Designing a Minibinder Against an Excisionase Family DNA-Binding Protein

The target is an excisionase family DNA binding protein from Intrasporangiaceae, and the chain used here may be only one domain of it. The binder is a minibinder of 92 residues built from four helices. Both the complexes and the verdicts on binding described here come out of structure prediction; nothing has been measured at the bench.

Target sequence: MGLLMASRLDDLFAPYGEHLTTKELGEIFGVSEPTVRRWLASGVIPAYKVGTSWVILAAEVRDWMEEQRNQ

Starting binder sequence: SKEELERAIREAESQIVILETVLYSPEFKELFVEELNLNPDGVKDDFKDIYVDMLKEAKDADEEERKRIIEKYIERRENILPVLREELEKLQ

Structure prediction before any mutation:
């Protein structure tokens, strides 16, 4: 792992607030909002579906990205 | 320009951490490869040069070769960063 990965993750999420829109998640991953919606529907990325909307917690996505290094 | 170099550095660092997530997450790797090969217009312009080329190489590769391909693209991004940082220092 290393401090470099954690620093880069912090920098990646720094421009955003505690909750992300689907558009903001697309900005983070470099993909379109329709792509993000399909990825969220797959269940791979941590998020909560509330009715027809998504609740996306920046800290949970960041931590999920960091945790993949242990797989 | 100074601003362009700063943006390029941030983009490279972002791409590294995203590709590391792809490398280490079998579920995300499958999603990333499948979705973006089926819908390449889903890749934003700033990311096309790295995602599209990497995905073309990985398309028919087995799992071990996909890992090596993704590692190669991560290494390419890591190698460009000191060059960009040196160029930025020259402008200060």
């Amino acid at each position: 792992m290393g401090l470099l990965m954690a620093s880069r993750l912090d920098d990646l999420f720094a421009p955003y607030g505690e909750h992300l829109t689907t558009k903001e998640l697309g900005e983070i991953f470099g993909v379109s909002e329709p792509t993000v919606r399909r990825w969220l529907a797959s269940g791979v990325i941590p998020a909560y579906k509330v009715g027809t909307s998504w609740v996306i917690l920046a800290a949970e996505v960041r931590d999920w990205m960091e945790e993949q290094r242990n797989q | 320009s100074k601003e362009e170099l700063e943006r390029a550095i941030r983009e490279a660092e972002s791409q590294i951490v995203i590709l590391e997530t792809v490398l280490y997450s079998p579920e995300f790797k499958e999603l990333f490869v499948e979705e973006l090969n089926l819908n390449p217009d889903g890749v934003k312009d700033d990311f096309k040069d790295i995602y599209v080329d990497m995905l073309k190489e990985a398309k028919d590769a087995d799992e071990e070769e996909r890992k090596r391909i993704i590692e190669k693209y991560i290494e390419r991004r890591e190698n460009i960063l000191p060059v960009l940082r040196e160029e930025l220092e020259k402008l200060q």

In its modelled pose, the starting design lays helices 1 and 2 across the target, while the loop after helix 2 and a few residues of helices 3 and 4 add contacts at the edges. The center is largely nonpolar: binder Phe28, Leu31, Phe32 and Leu36 on helix 2 gather around the target's Trp39, with Val31, Phe29, Val44 and Trp64 close by. Helix 1 runs past the target's Arg8, Leu9, Trp64, Met65 and Gln68. Charge pairs sit around this center: binder Glu20 with the target's Arg69, Glu35 with Arg38, and Glu78 with Arg8. In the loop, the backbones of binder Gly42 and Lys44 hydrogen-bond to the backbones of the target's Ser32 and Gly30.

Each variant below is compared with the parent sequence, meaning the best design so far. A variant predicted to be better becomes the new parent; otherwise the parent stays as it is.

1. The first variant changes glutamate 20 to lysine. Glu20 sits on helix 1 of the binder, where it touches the target's Met5 and forms a salt bridge with the target's Arg69. If the binder takes on this change, its engagement with the target will likely be badly impaired, so the parent sequence stands. In the model, Lys20 lies near Arg69 with the same positive charge. The likely reason is that an attraction has been replaced by a repulsion.

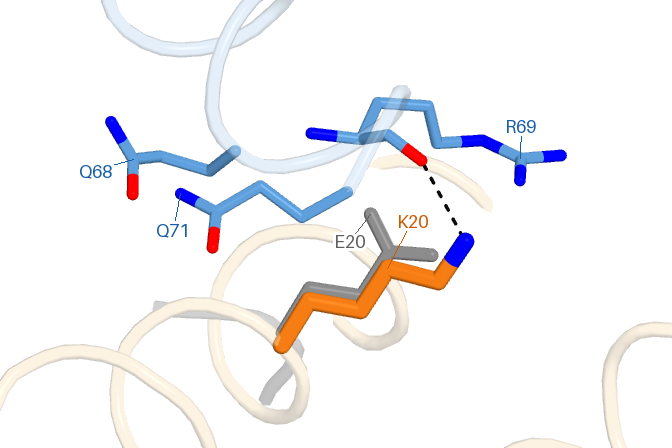
Close-up of glutamate 20 to lysine, with the old side chain in gray, the new one in orange and the target's Gln68, Arg69 and Gln71 in blue; the old binder is laid onto the new pose. The close-ups each come from a single predicted structure, whose polar contacts are dashed; the text follows the consensus of the predictions, so the two can differ.

2. The next variant changes leucine 31 to phenylalanine. Leu31 is on helix 2, packed against the target's Trp39, Ser42 and Val44. Probably, this change leaves the binder binding the target less tightly, and the parent sequence is kept. Phe31 touches the same three target residues, so the loss does not come from missing contacts there. Nearby, binder Thr21 no longer packs on the target's Trp64, nor Tyr24 on Gln68. Perhaps the larger aromatic ring fits less comfortably in a space that suits leucine.

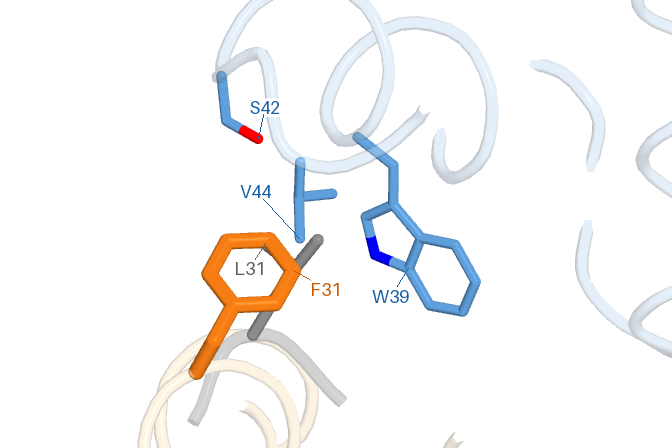
Close-up of leucine 31 to phenylalanine, with the target's Trp39, Ser42 and Val44.

3. Here glutamate 78 becomes aspartate. Glu78 is on helix 4, at the edge of the interface, and pairs with the target's Arg8 in a salt bridge. The variant looks like a worse binder than the parent sequence, which therefore carries on. Yet Asp78 is still modelled in a salt bridge with Arg8, so the contacts do not explain the result. Aspartate has the same charge on a shorter side chain, and that lost reach may matter, but this is only a guess.

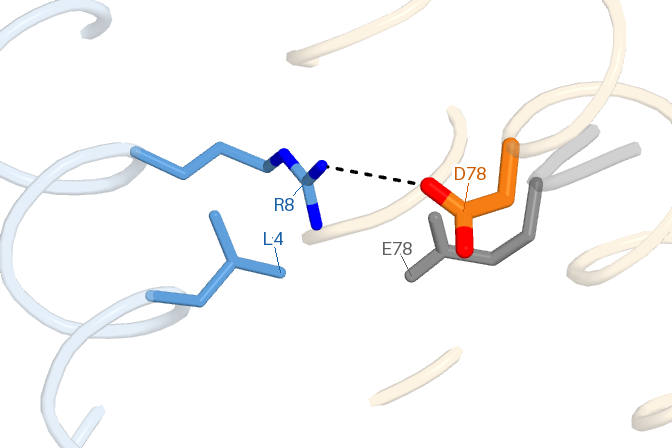
Close-up of glutamate 78 to aspartate, with the target's Leu4 and Arg8.

4. Two changes come together: leucine 31 to serine, and lysine 44 to glutamine. Leu31 packs on the target's Trp39, Ser42 and Val44. Lys44, in the loop after helix 2, hydrogen-bonds through its backbone to the backbone of Gly30 and rests on Gly30 and Val31. The sequence containing both changes is predicted to bind the target more loosely, and neither is carried forward. Gln44 keeps the old loop contacts and adds a side-chain hydrogen bond to the backbone of Val31. Ser31, by contrast, only grazes Trp39 and Val44. The small, polar serine probably fills the nonpolar site poorly, though the pair does not show how much each change contributes.

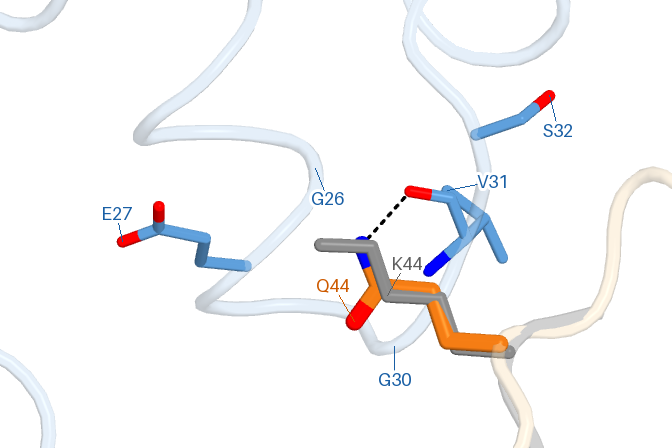
Close-up of lysine 44 to glutamine, with the target's Gly26, Glu27, Gly30, Val31 and Ser32.

5. This variant changes isoleucine 16 to glycine. Ile16 is on helix 1 and packs on the target's Arg8. If the binder takes on this change, its engagement with the target will likely be greatly impaired; the parent sequence is unchanged. Gly16 has no lasting contact with the target. Glycine has no side chain to offer and also tends to loosen a helix, so the damage may reach beyond the one lost contact.

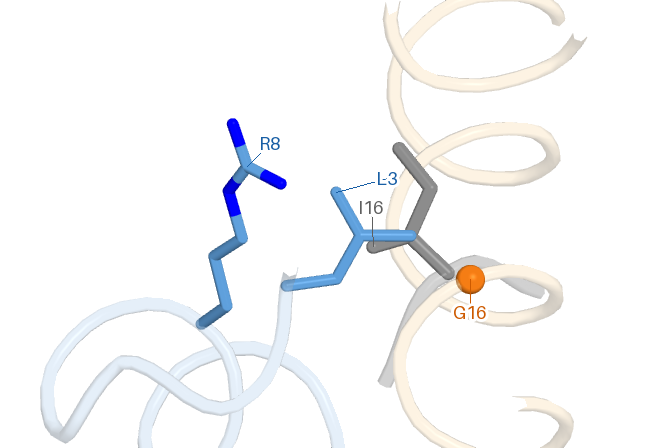
Close-up of isoleucine 16 to glycine, with the target's Leu3 and Arg8.

6. Glutamate 27 now becomes methionine. Glu27 is near the start of helix 2, where it lies against the target's Val44 without a charged partner. Probably, this change leaves the binder binding the target much less tightly, and the glutamate stays. Although methionine is nonpolar, Met27 does not settle on Val44. Binder Tyr24 also loses its contacts with the target's Gln68 and Arg69, while Val17 gains some with Arg8 and Leu12. The contacts suggest a shift in how helix 1 lies, but not why methionine would cause it.

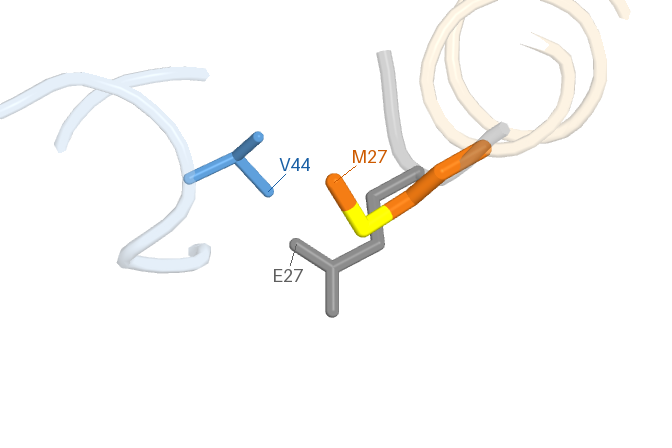
Close-up of glutamate 27 to methionine, with the target's Val44.

7. Two changes are made at once: glutamate 35 to arginine, and phenylalanine 47 to methionine. Glu35, on helix 2, packs on the target's Arg38 and Trp39 and forms a salt bridge with Arg38. Phe47, on helix 3, packs on Gly30. The variant looks like a far worse binder than the parent sequence, which remains in place. Arg35 now sits near Arg38 with the same charge, and Met47 makes only faint contact with Gly30, Val31 and Trp39. Repulsion between the two arginines is a plausible cause, but the methionine may share the blame.

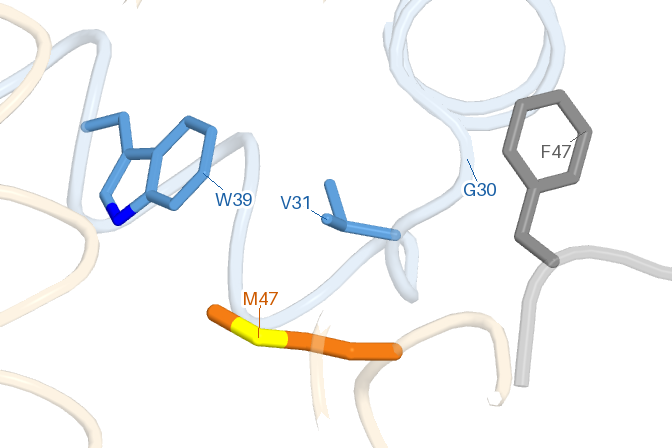
Close-up of phenylalanine 47 to methionine, with the target's Gly30, Val31 and Trp39; the old binder is laid onto the new pose.

8. Another pair follows: glutamate 27 to lysine, and glutamate 35 to lysine. In the parent sequence, Glu27 lies against the target's Val44, and Glu35 pairs with Arg38 and packs on Trp39. The sequence containing both lysines is predicted to bind the target far more loosely, so both glutamates are retained. Neither lysine keeps a stable contact with the target, and binder Phe28 and Leu36 lose their contacts with Phe29 and Val31. A positive charge at position 35 is probably unwelcome near Arg38, though the two changes cannot be separated here.

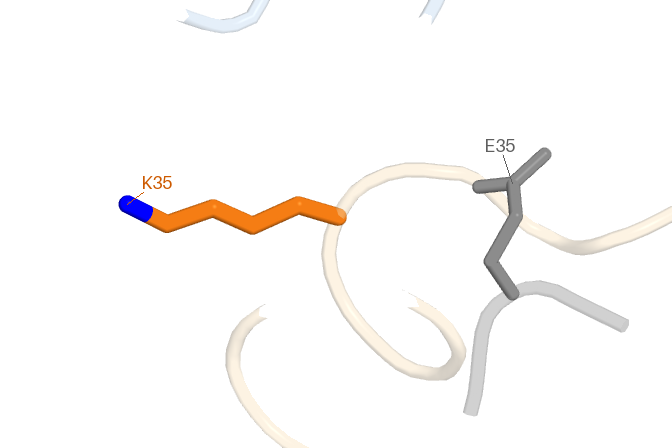
Close-up of glutamate 35 to lysine, with no target residue close enough to be drawn.

9. Position 35 is changed alone this time, from glutamate to serine. The glutamate's salt bridge with the target's Arg38 and its packing on Arg38 and Trp39 are both at stake. If the binder takes on this change, its engagement with the target will likely be preserved: the two sequences come out about level, and the parent sequence keeps its glutamate. Ser35 gives up the salt bridge but forms a hydrogen bond with Trp39. That new bond may offset the loss, which would mean the charge pair is useful here without being essential.

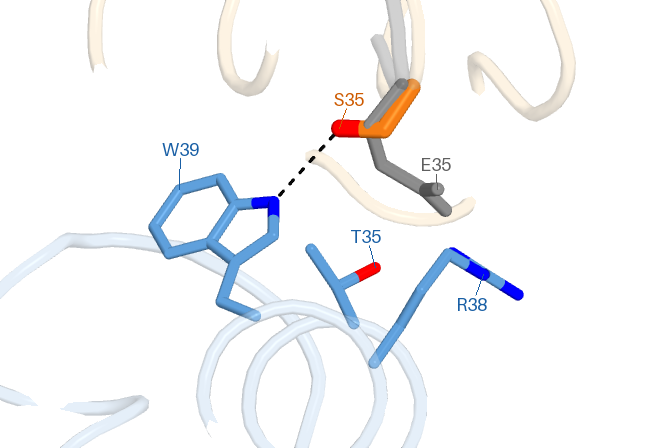
Close-up of glutamate 35 to serine, with the target's Thr35, Arg38 and Trp39.

10. This variant changes leucine 31 to glutamate. Leu31 packs on the target's Trp39, Ser42 and Val44. Probably, the change leaves the binder binding the target much less tightly, and leucine remains in the parent sequence. Glu31 has only marginal contact with Ser42 and Val44 and none with Trp39. A charged side chain is likely a poor match for this mostly nonpolar spot.

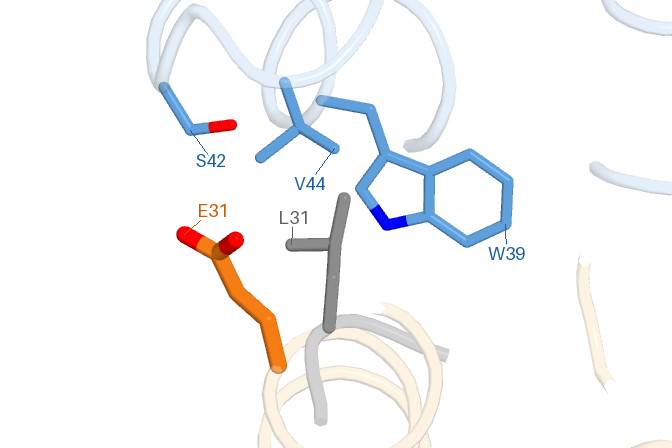
Close-up of leucine 31 to glutamate, with the target's Trp39, Ser42 and Val44.

11. Isoleucine 16 is changed again, now to methionine. As before, the isoleucine packs on the target's Arg8. The variant looks like a far worse binder than the parent sequence, so isoleucine stays. Met16 still packs on Arg8, which means the direct contact does not account for the result. Other contacts move: binder Phe28 loses Phe29, and Thr21 loses Met65. Methionine is longer and more flexible than isoleucine and may disturb the packing around it, but the model does not settle the point.

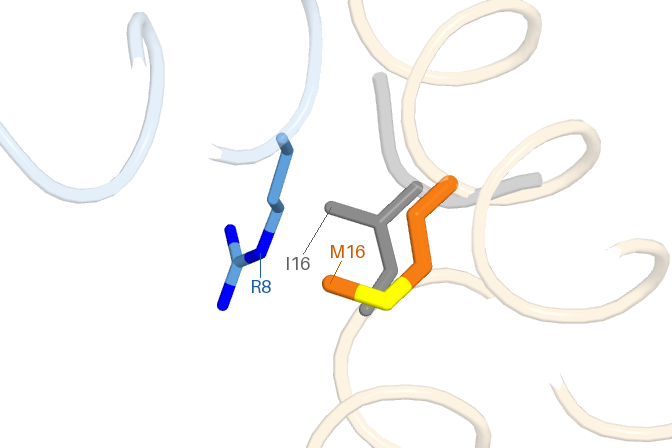
Close-up of isoleucine 16 to methionine, with the target's Arg8.

12. Glutamate 35 is now changed to aspartate. The glutamate pairs with the target's Arg38 and packs on Arg38 and Trp39. The sequence containing this change is predicted to bind the target more tightly, so aspartate 35 is carried forward and the parent sequence is updated. Asp35 keeps the salt bridge with Arg38 and adds a hydrogen bond to Trp39, while binder Asn39 comes to rest on Arg38. Having the charge pair and the hydrogen bond together may be what helps.

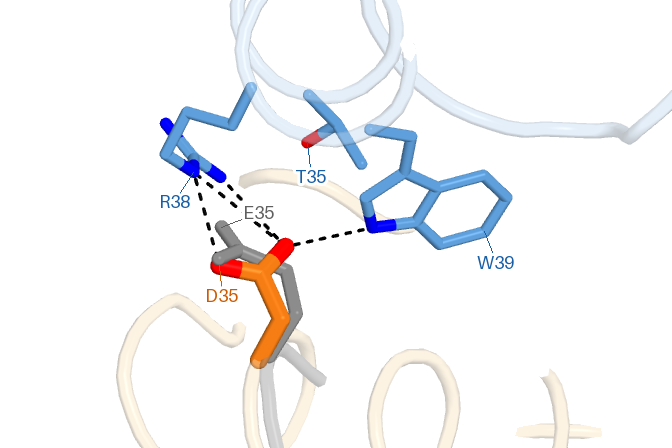
Close-up of glutamate 35 to aspartate, with the target's Thr35, Arg38 and Trp39.

13. With aspartate 35 in place, two changes are made: valine 17 to glutamate, and serine 25 to arginine. Val17, on helix 1, packs on the target's Met5 and Leu9. Ser25, in the loop between helices 1 and 2, packs on Gln68. If the binder takes on both changes, its engagement with the target will likely be severely impaired, and neither is kept. On paper, Glu17 gains a good deal, including salt bridges with Arg8 and Arg69, and Arg25 still touches Gln68. Meanwhile, binder Phe28 and Leu36 lose Phe29 and Val31. The new charge pairs evidently do not make up for the rest, and the contacts do not show which change does the harm.

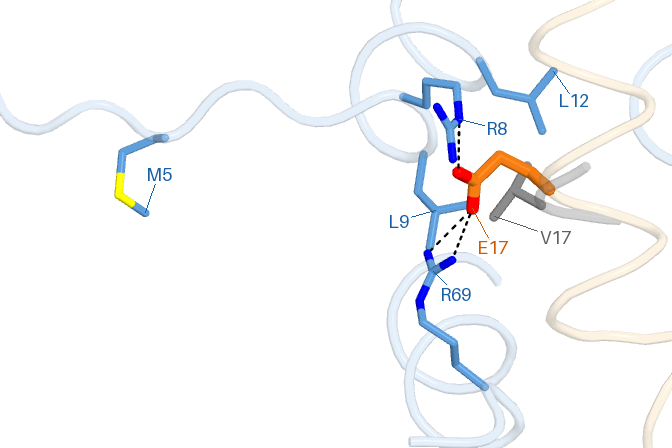
Close-up of valine 17 to glutamate, with the target's Met5, Arg8, Leu9, Leu12 and Arg69.

14. Valine 17 is changed to histidine, together with asparagine 39 to tyrosine. Val17 packs on the target's Met5 and Leu9, and Asn39, in the loop after helix 2, rests on Arg38. Probably, this pair leaves the binder binding the target much less tightly, and the parent sequence stands. The model cannot place this variant on the target with any certainty, so there are no new contacts to interpret. Histidine is more polar than valine and may suit the nonpolar surroundings poorly, but the tyrosine could matter just as much.

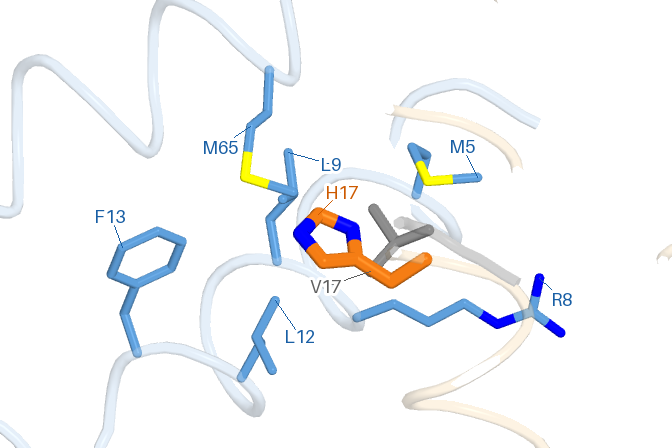
Close-up of valine 17 to histidine, with the target's Met5, Arg8, Leu9, Leu12, Phe13 and Met65; the variant is laid onto the earlier design's pose.

15. Two changes on helix 1 come together: serine 14 to leucine, and isoleucine 18 to valine. Ser14 just brushes the target's Leu12, while Ile18 packs on Phe29. The variant looks like a better binder than the parent sequence, and both changes are carried forward alongside aspartate 35. Leu14 now packs on Leu12 and Ile28, and Val18 keeps its contact with Phe29. Binder Arg10 also gains a side-chain hydrogen bond to the backbone of Leu12 and another to Tyr16. A larger nonpolar side chain at position 14 plausibly helps beside a leucine and an isoleucine, but the effect of valine 18 is not isolated.

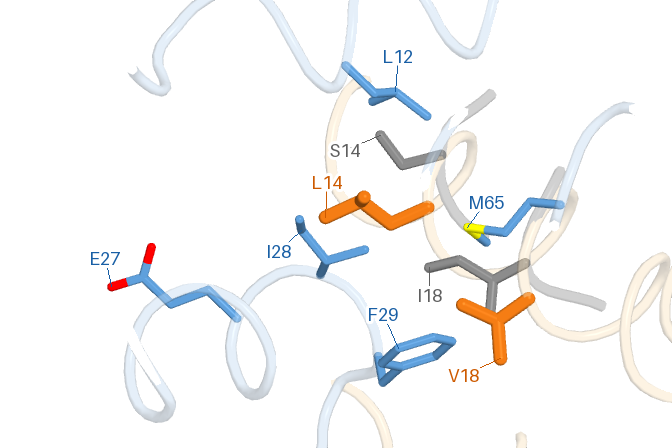
Close-up of isoleucine 18 to valine and serine 14 to leucine, with the target's Leu12, Glu27, Ile28, Phe29 and Met65.

16. Serine 25 is changed to arginine, this time alone. The serine packs on the target's Gln68. The sequence containing this change is predicted to bind the target far more loosely, and serine is kept. Arg25 still touches Gln68, but nearby contacts are lost: Tyr24 with Gln68, Thr21 with Trp64, and Val17 with Met65. The much bulkier arginine may push this end of helix 1 out of place.

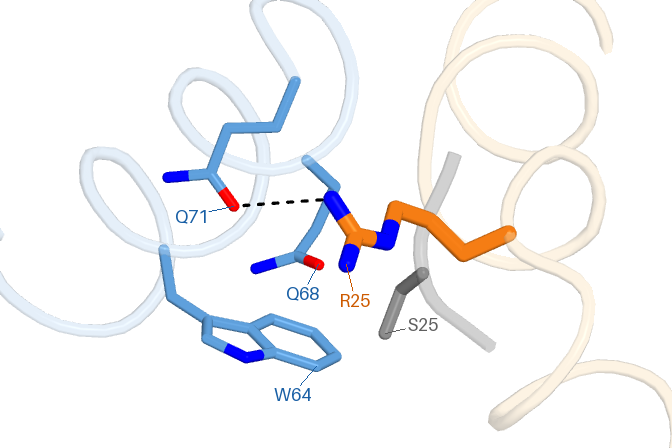
Close-up of serine 25 to arginine, with the target's Trp64, Gln68 and Gln71.

The best design by these predictions is therefore the starting sequence with three changes: serine 14 to leucine, isoleucine 18 to valine, and glutamate 35 to aspartate.

Final binder sequence: SKEELERAIREAELQIVVLETVLYSPEFKELFVEDLNLNPDGVKDDFKDIYVDMLKEAKDADEEERKRIIEKYIERRENILPVLREELEKLQ

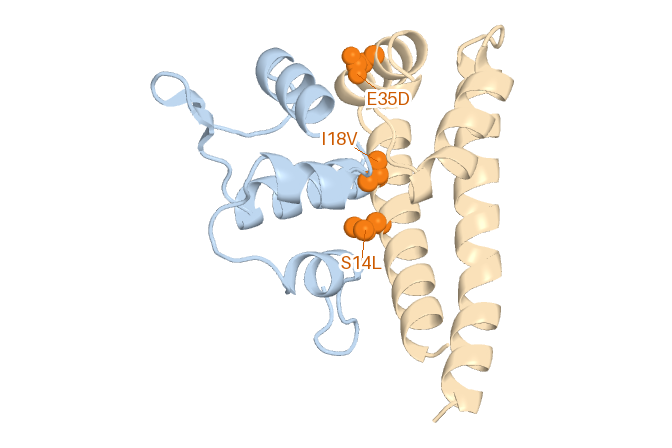
The whole final complex, with the target in pale blue, the binder in pale orange, and the side chains that differ from the start shown as orange spheres.

What does this target want from a binder? The predictions favor a nonpolar core on helix 2, where binder Phe28, Leu31, Phe32 and Leu36 surround the target's Trp39 and reach Val31, Phe29, Val44 and Trp64. Only position 31 of these four is tested. Leucine does best there: phenylalanine is predicted to be worse and glutamate far worse, while serine also fares worse, though only alongside a second change.

Helix 1 needs closely fitted nonpolar side chains where it passes the target. Isoleucine is favored at position 16 over both glycine and methionine. Valine is the safer choice at position 17, but both of its replacements were tried with a second change. One of those partners, arginine 25, is predicted to do great harm alone, so the case against glutamate 17 is weak. Leucine 14 and valine 18 are favored as a pair, and their separate effects remain unknown.

Around this core, the target's arginines call for acidic partners. Glutamate 20 suits Arg69, and lysine there is strongly disfavored. Near Arg38, aspartate 35 is favored, serine does about as well as glutamate, and the arginine and lysine variants do badly, though each carried a second change. Glutamate 78 is favored over aspartate opposite Arg8. Glutamate 27 is favored over methionine, for reasons the contacts leave open.

The things to avoid are positive charge beside the target's arginines, polar or charged groups in the core around Trp39, and a bulky arginine at position 25. The predictions also warn against judging by contacts alone: several variants keep a contact, or even gain salt bridges, and are still expected to bind less well.